# Shaping a nanobody against a VbhA domain protein

A phenylalanine sits on a helical face of the target, in the company of leucines, methionines and several charged and polar side chains. The target is an antitoxin VbhA domain-containing protein from Cyanobacteriota, possibly just one domain of it, and the binder is a 113-residue nanobody.

Target sequence: MNRIRDVVQKALATGYLTVEAENQLRQLLTTRYDLEDFNAFMALQEAAMTGKVKQESRERCGIK

Starting nanobody: QVQLQESGGGLVQPGGSLRLSCAASGTMFNNLYMGWYRQAPGKERELVASIIFLILPEYAESVEGRFTISRDNVKNTLYLQMNSLKPEDTAMYYCRDDSSNSWGQGTQVTVSS

Predicted complex (target, then binder):
């Protein structure tokens, strides 16, 4: 099973956060996570908010 | 561990708007994944909207385009802006912190002419 840091690292490297990856993050966040995983998620959030990572879910919602 | 307090419910006419608030007592570290659920009389509790911190919102199909989930990380408060309310939106609305599996007490929303 991927860790939060693993999901984040892939999204940062590709510049793209898939719906599958979002669902993985939701699942992983239902359990305890350590400081490293927390910091990884914060990096993903900053990248998404600054446009360095595109979110598949936002692209689909924009079509509606 | 995390205490949640909802507010902002009430009686509104169809087409009206309400903004629900959920004050969380936990730290940001413990409150990354939060959401709003609702339960109408005789029905099961259902997801309305969720968000991971400030990004990745998710909405039930029945509310998409009308409701907006957001969060103020300074106030540690989760919001649900509800526009274009319909009678079928009538329910008890609950805040949940999925990271700690914590629930609030609920706030009643009633949409009636």

All structures and changes in binding here come from computer prediction, and none is measured at the bench. Residues are numbered sequentially along each chain, not by an antibody scheme. Every substitution is in the binder, and each round is built on and compared with the running best. At first that is the starting nanobody, which has no reliable predicted position on the target.

## The CDR1 and CDR2 loops

Round 1. What does N30K do? It puts a positive charge in CDR1, replacing an asparagine with no known partner on the target.

Result: Predicted affinity stays about level, and the lysine is not kept. The binder's position remains uncertain, so no contacts can be assigned.

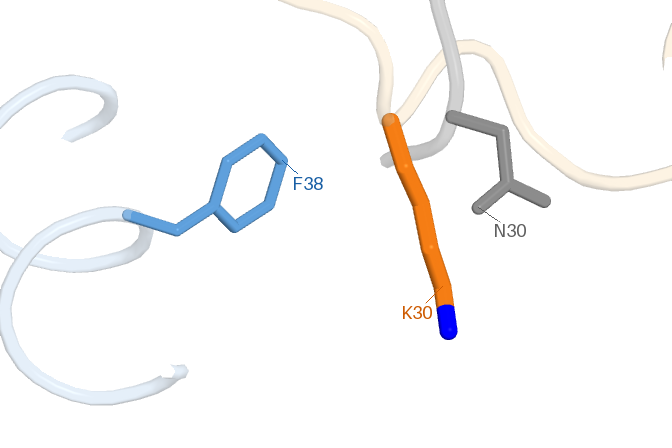
N30K near target F38, with the old binder laid onto the new pose; in the close-ups the old side chain is gray, the new one orange and target residues blue. These views use one predicted model apiece and draw its polar contacts as dashes; the description keeps to bonds found in a majority of the models.

Round 2. How does P57E fare? In CDR2, a rigid proline with no established contacts becomes a flexible, acidic glutamate.

Result: The two designs are about equal by the score, and proline stays. Neither the charge nor the freer backbone produces a settled complex.

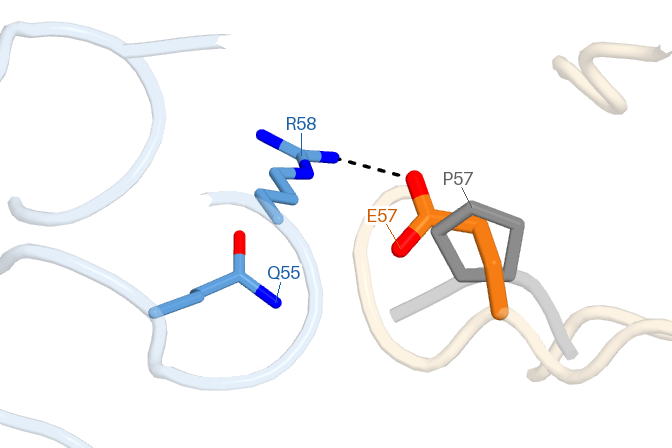
P57E, shown with target Q55 and R58.

Round 3. What follows from F29Y+N31D? These CDR1 substitutions add a hydroxyl to a ring and turn an amide into an acid. Neither original residue has a dependable contact.

Result: Predicted affinity falls, and both are dropped. With the binder still unplaced, contacts cannot explain the loss or divide it between them.

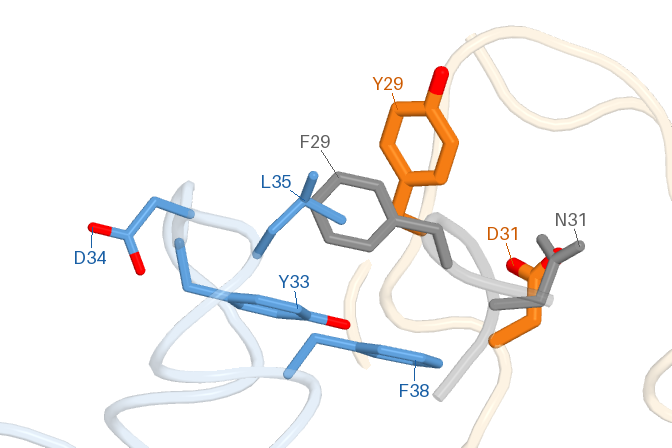
F29Y+N31D beside target Y33, D34, L35 and F38.

Round 4. What is the effect of Y33G+I52V? The binder loses a ring in CDR1 and a methyl group in CDR2, at positions with no known partners so far.

Result: The variant is inferior by the score and is set aside. No reliable complex emerges. Less nonpolar surface may matter, but neither substitution is tested alone.

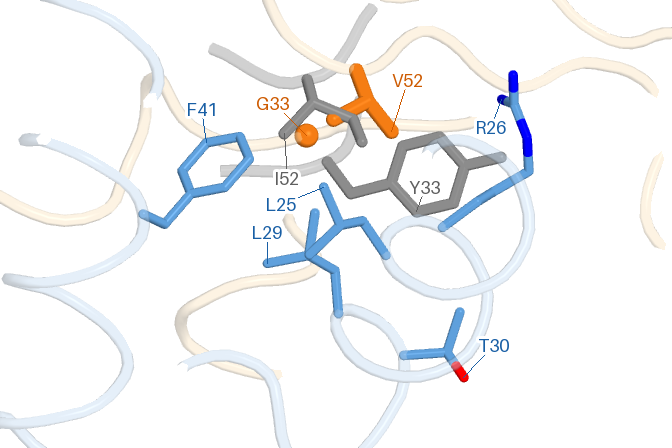
Y33G+I52V with target L25, R26, L29, T30 and F41.

## Along CDR2

Round 5. How does L54T+E58Y compare? A leucine becomes a small polar residue and a glutamate becomes aromatic. Neither has an established contact beforehand.

Result: Predicted affinity hardly moves, so the starting design remains the running best. Binder T54 grazes target Q45 and binder Y58 rests against target R26, but these contacts bring no clear advantage.

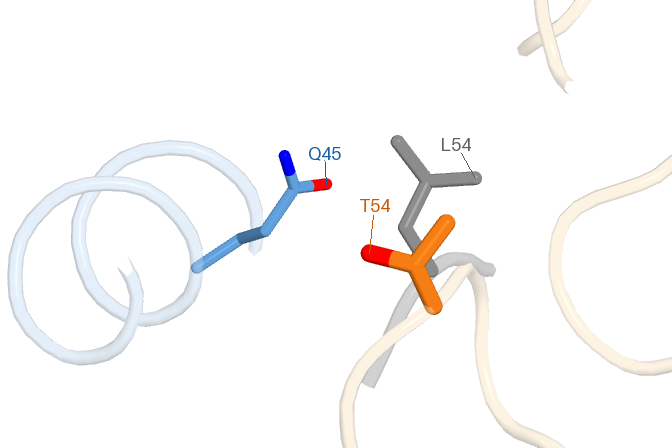
The L54T substitution next to target Q45.

Round 6. What happens with F53R? A bulky CDR2 ring, without any assigned contact, gives way to a long, positively charged side chain.

Result: By the score the variant is inferior, and arginine is not kept. The binder still has no dependable placement, leaving the cause open.

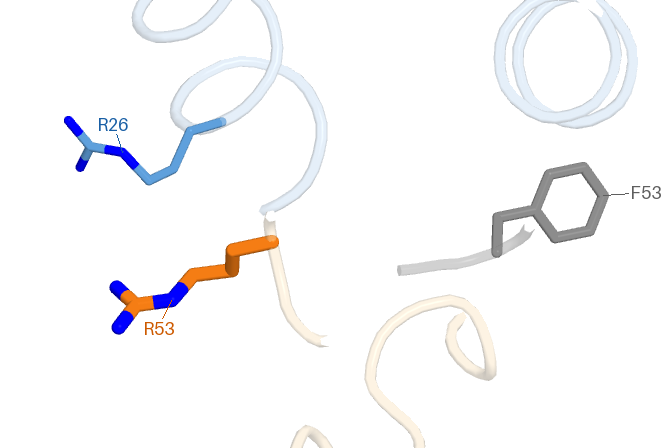
F53R near target R26, with the old binder laid onto the new pose.

Round 7. And what about F53G? The same phenylalanine, still without a known partner, loses its side chain entirely.

Result: Predicted affinity rises sharply, and this becomes the running best. The binder now has a defined position, although G53 itself only brushes target F41 and Q45. Glycine probably helps by making room, or by letting the loop bend so its neighbors reach the target. Either would fit the lack of a settled complex with phenylalanine or arginine here.

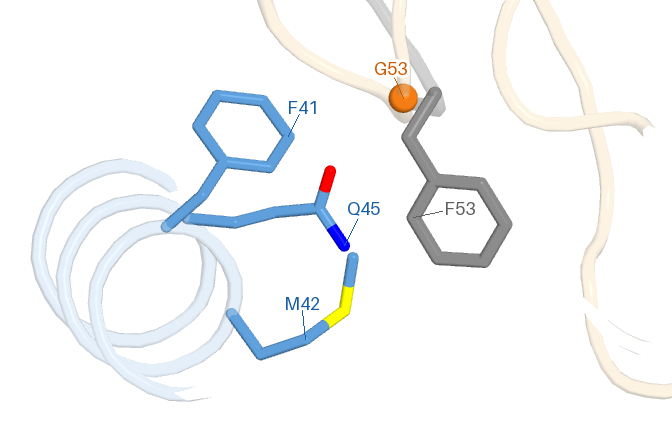
F53G with target F41, M42 and Q45.

## Loop residues facing the target's helices

Round 8. What does L32V+L56N do to this interface? Binder L32 in CDR1 lies against target Y33, F38 and F41, while binder L56 in CDR2 touches target E22 and F41. One is shortened and the other made polar.

Result: Predicted affinity falls steeply, and both leucines stay. The binder loses its defined position. Valine may not reach the aromatic cluster, and asparagine may be a poor cover for target F41, but their effects cannot be separated.

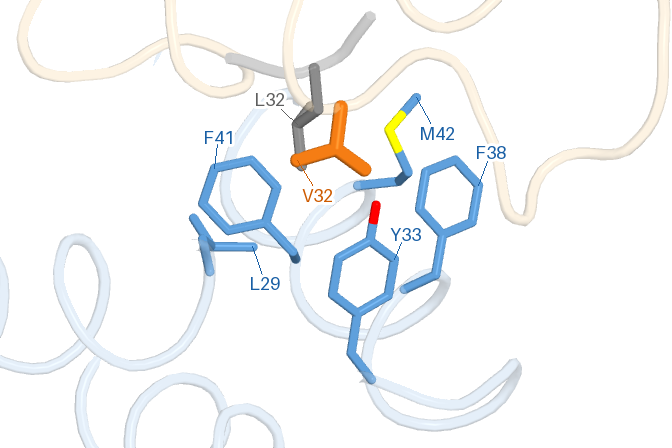
The L32V substitution among target L29, Y33, F38, F41 and M42.

Round 9. How does L54F perform? Binder L54 packs against target Q45 and M49, and its backbone hydrogen-bonds to Q45. Phenylalanine is also nonpolar, but larger and flatter.

Result: The variant is inferior by the score, so leucine is retained. The binder shifts, with F54 meeting target L17, F41, L44, Q45, A48 and Q55 and making backbone hydrogen bonds to Q45 and R58. Binder L56 gains a backbone bond to target R26 and contacts with target S57 and R58. However, binder I55 loses its packing on target Q45 and A48 and its backbone bond to Q55. The ring seems to take over its neighbor's place, and the new contacts apparently do not repay that loss.

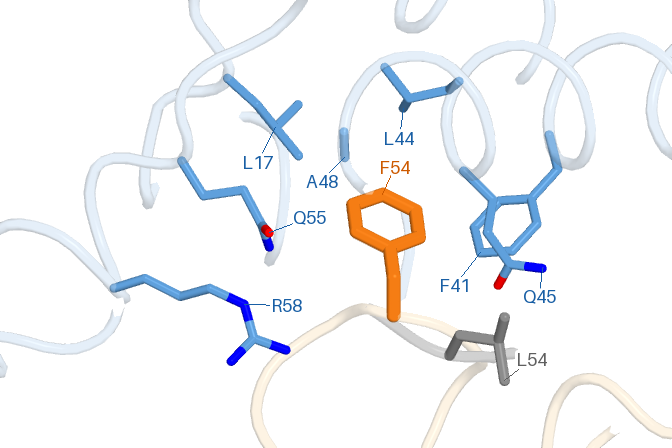
L54F among target L17, F41, L44, Q45, A48, Q55 and R58.

Round 10. What comes of Y33E? The binder's Y33, in CDR1, rests on target T30. The substitution exchanges its ring for a negative charge.

Result: A large fall in predicted affinity rules out the glutamate, and the complex becomes uncertain. Tyrosine probably supplies a broad packing surface or supports the binder's own loops. Glycine, tried in a pair in round 4, would do neither.

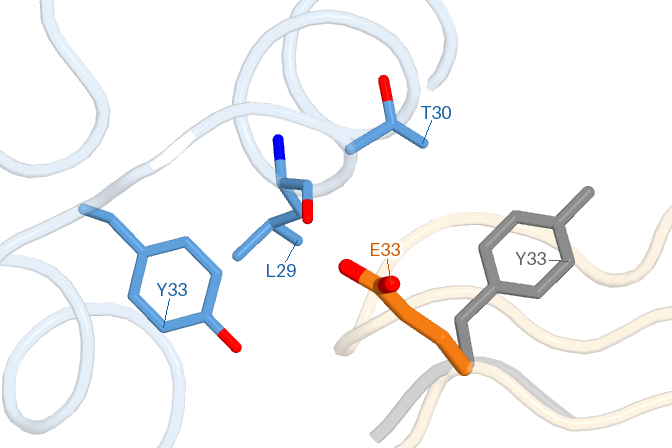
Y33E near target L29, T30 and Y33, with the variant laid onto the earlier design's pose.

Round 11. How does the site respond to L56R? Binder L56 touches both the acidic E22 and the aromatic F41 of the target, and arginine can interact with either kind of side chain.

Result: The variant is far inferior by the score and is discarded. No dependable placement survives. This spot likely needs compact nonpolar packing, which a possible salt bridge cannot replace.

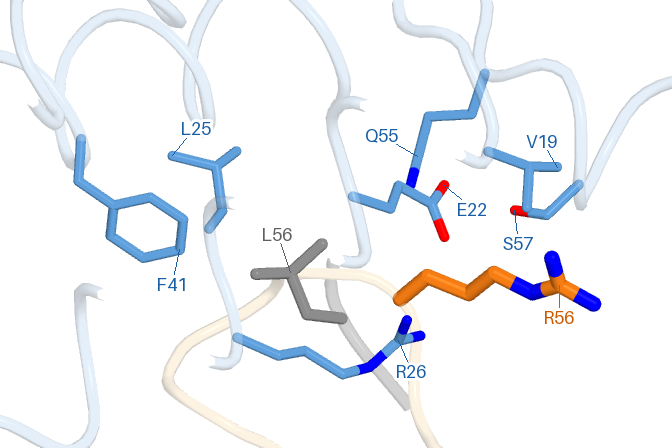
L56R near target E22, L25, R26 and F41, with the variant laid onto the earlier design's pose.

Round 12. What does L56S+P57W bring? The leucine against target E22 and F41 becomes small and polar. The neighboring proline, whose backbone hydrogen-bonds to target R26, becomes a large aromatic residue.

Result: Predicted affinity drops heavily, the binder's position is lost, and neither substitution is kept. Serine, like asparagine and arginine, removes nonpolar cover from target F41. Tryptophan could also crowd or reshape the loop, so the cause remains shared or uncertain.

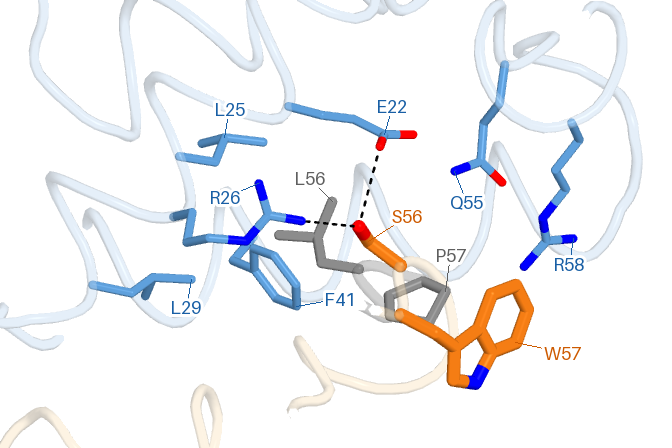
L56S+P57W with target E22, L25, R26, L29 and F41.

## The edges near target F38 and R26

Round 13. What is the outcome of F29R? Binder F29 in CDR1 packs against the ring of target F38, and its replacement is long and positively charged.

Result: Predicted affinity rises, and R29 joins G53 in the running best. The arginine also lies against target F38, so the contacts alone do not explain the gain. It may form a cation–π interaction with the ring while tolerating water better than phenylalanine does.

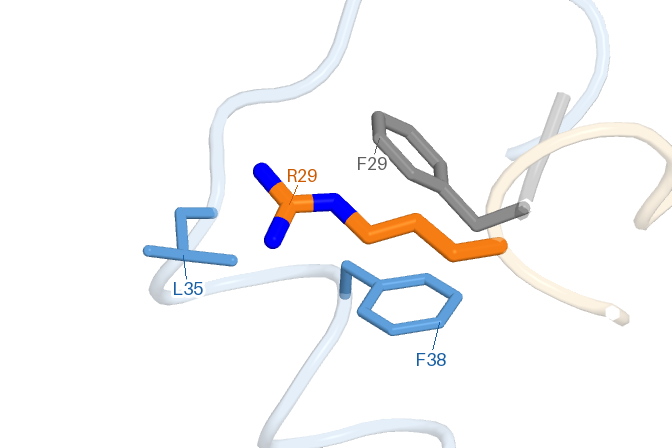
F29R beside target L35 and F38.

Round 14. How does N31T+E58D turn out? Binder N31 has no consistent contact with the target, and binder E58 only skims target R26. Threonine adds a branch near the backbone, while aspartate shortens the acid.

Result: This pair is superior by the score, and both substitutions are carried forward. T31 still has no regular partner and D58 still only skims target R26, so contacts offer no explanation. A subtle change in loop shape is possible, but neither can be credited alone.

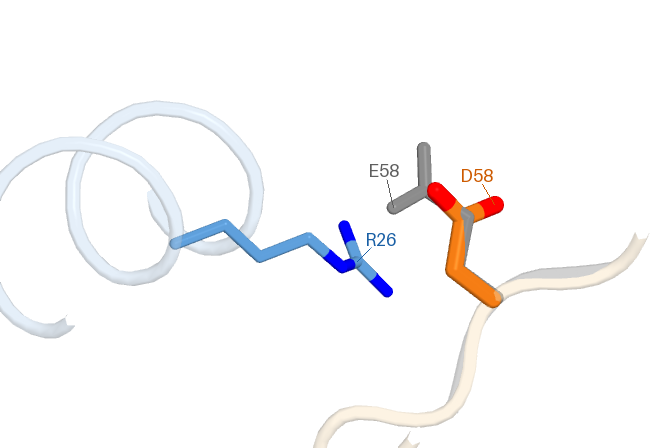
The E58D substitution next to target R26.

Round 15. What happens with M28Y+R29E? In CDR1, binder M28 packs against target M42 and binder R29 against target F38. The first becomes aromatic and the second reverses its charge.

Result: Predicted affinity falls a long way, and the running best is unchanged. Neither new residue keeps a consistent hold on the target. Tyrosine may fit poorly where a flexible methionine sits, and glutamate cannot make a cation–π interaction. This round does not tell those effects apart.

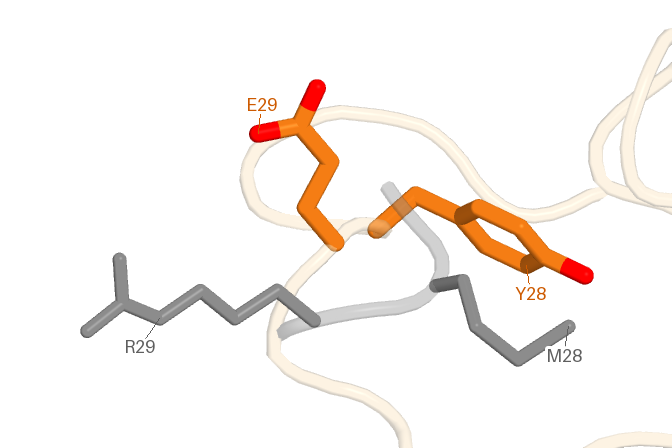
M28Y+R29E, with the old binder laid onto the new pose and no target residue close enough to draw.

## Around target F41 and M42

Round 16. What does I52Y do? Binder I52 in CDR2 nestles against target R26, L29 and F41. Tyrosine brings a much larger side chain with a polar tip.

Result: By the score the variant is far inferior, and it is dropped. The binder no longer has a reliable position, probably because the ring is too big for this space.

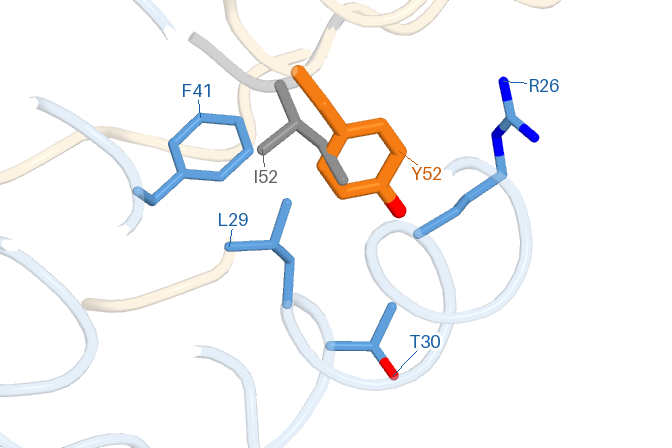
I52Y with target R26, L29, T30 and F41.

Round 17. How does I52Q+D58E compare? The isoleucine against target R26, L29 and F41 becomes a polar glutamine. Binder D58, lightly touching target R26, returns to glutamate.

Result: Predicted affinity falls sharply, the placement becomes uncertain, and both are left behind. Glutamine is the likelier cause, since it puts an amide against nonpolar residues and earlier designs hold their position with E58. The reversal may contribute too.

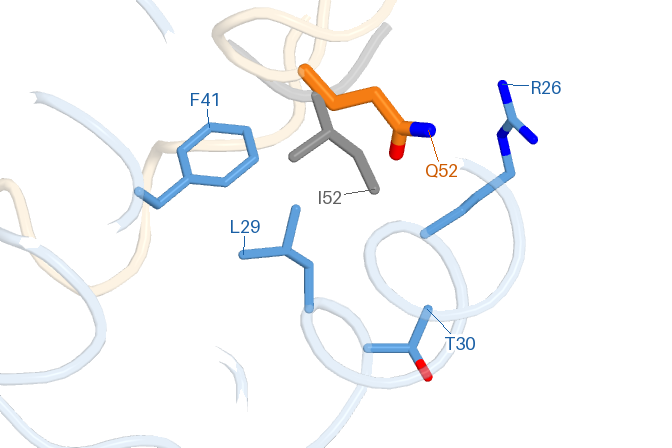
The I52Q substitution with target R26, L29, T30 and F41.

Round 18. What follows from I52V+L56I? Binder I52 touches target R26, L29 and F41, and binder L56 now touches target E22, L25 and F41. Both remain nonpolar, one shrinking and the other moving its branch.

Result: Predicted affinity rises, and the pair enters the running best. V52 keeps target L29 and F41, while I56 keeps target E22 and F41. In CDR1, binder R29 and L32 gain backbone hydrogen bonds to target Y33, and L32 also reaches target L29. Binder Y33 leaves target T30, and binder I55 leaves target L44 and A48.

The small changes in shape may let CDR1 settle closer, though neither is isolated. I52V also appears in the inferior variant of round 4, but there it accompanies Y33G in a binder that still carries F53.

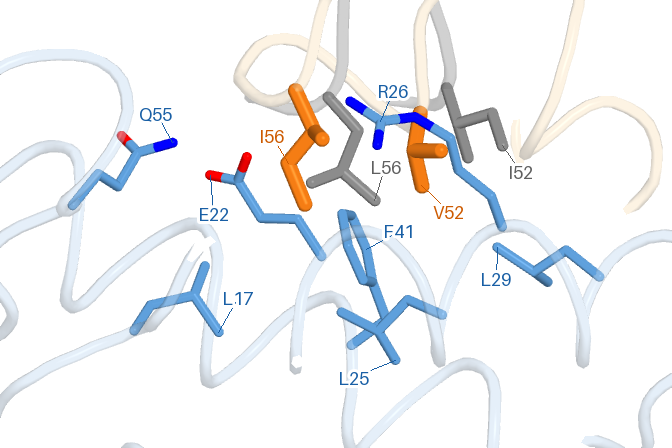
I52V+L56I among target E22, L25, R26, L29 and F41.

Round 19. What does M28Y do on its own? Binder M28 still rests on target M42, and this time the neighboring arginine is left in place.

Result: The variant is far inferior by the score, so methionine stays. Y28 finds no steady partner, and binder R29 loses its backbone bond to target Y33 and its packing on target L35 and F38. New contacts of binder Y33 with target T30 and binder I56 with target L25 do not compensate. The ring probably pulls this end of CDR1 away, which suggests it could also account for much of the loss in round 15.

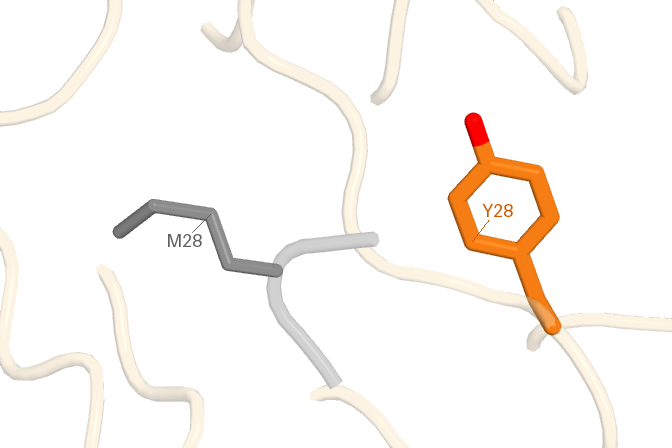
M28Y, with the old binder laid onto the new pose and no target residue close enough to draw.

## What the target asks of a binder

The best design overall is that of round 18, carrying F29R+N31T+I52V+F53G+L56I+E58D. It is far superior to the start by the score, and its interface is predicted with confidence.

Final nanobody: QVQLQESGGGLVQPGGSLRLSCAASGTMRNTLYMGWYRQAPGKERELVASIVGLIIPDYAESVEGRFTISRDNVKNTLYLQMNSLKPEDTAMYYCRDDSSNSWGQGTQVTVSS

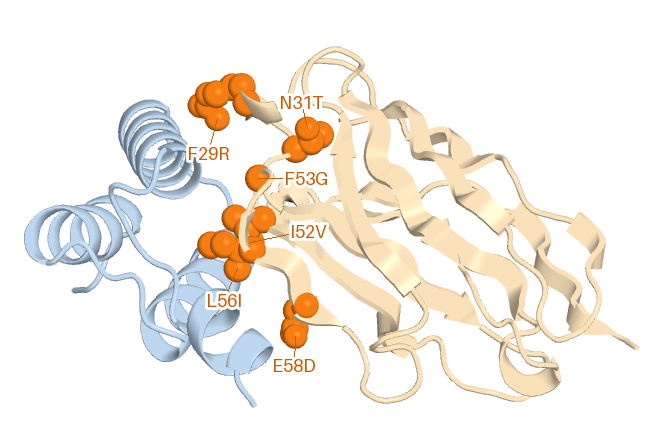
The final complex, with the target in pale blue, the binder in pale orange and side chains that differ from the start as orange spheres.

The predictions favor nonpolar side chains of moderate size around target F41, supplied by binder L32, V52, I55 and I56. They also favor glycine at binder position 53, which seems to let that packing form. Binder L54 and I55 extend the interface over target Q45 and M49, with backbone hydrogen bonds to target Q45, Q55 and R58.

In CDR1, the predictions favor a flexible methionine at 28 against target M42, arginine at 29 against target L35 and F38, and tyrosine at 33 against target R26 and L29. The backbone of binder R29, T31 and L32 hydrogen-bonds to target Y33. Binder P57 and D58 meet target R26, while CDR3 contributes only S99, against target T31 and Y33.

The choices to avoid, by these predictions, are bulk at binder position 53, tyrosine at 28 or 52, phenylalanine at 54, glutamate at 33 and arginine at 56. Small or neutral polar residues at 52 and 56 also look unfavorable, although that evidence comes only from paired substitutions.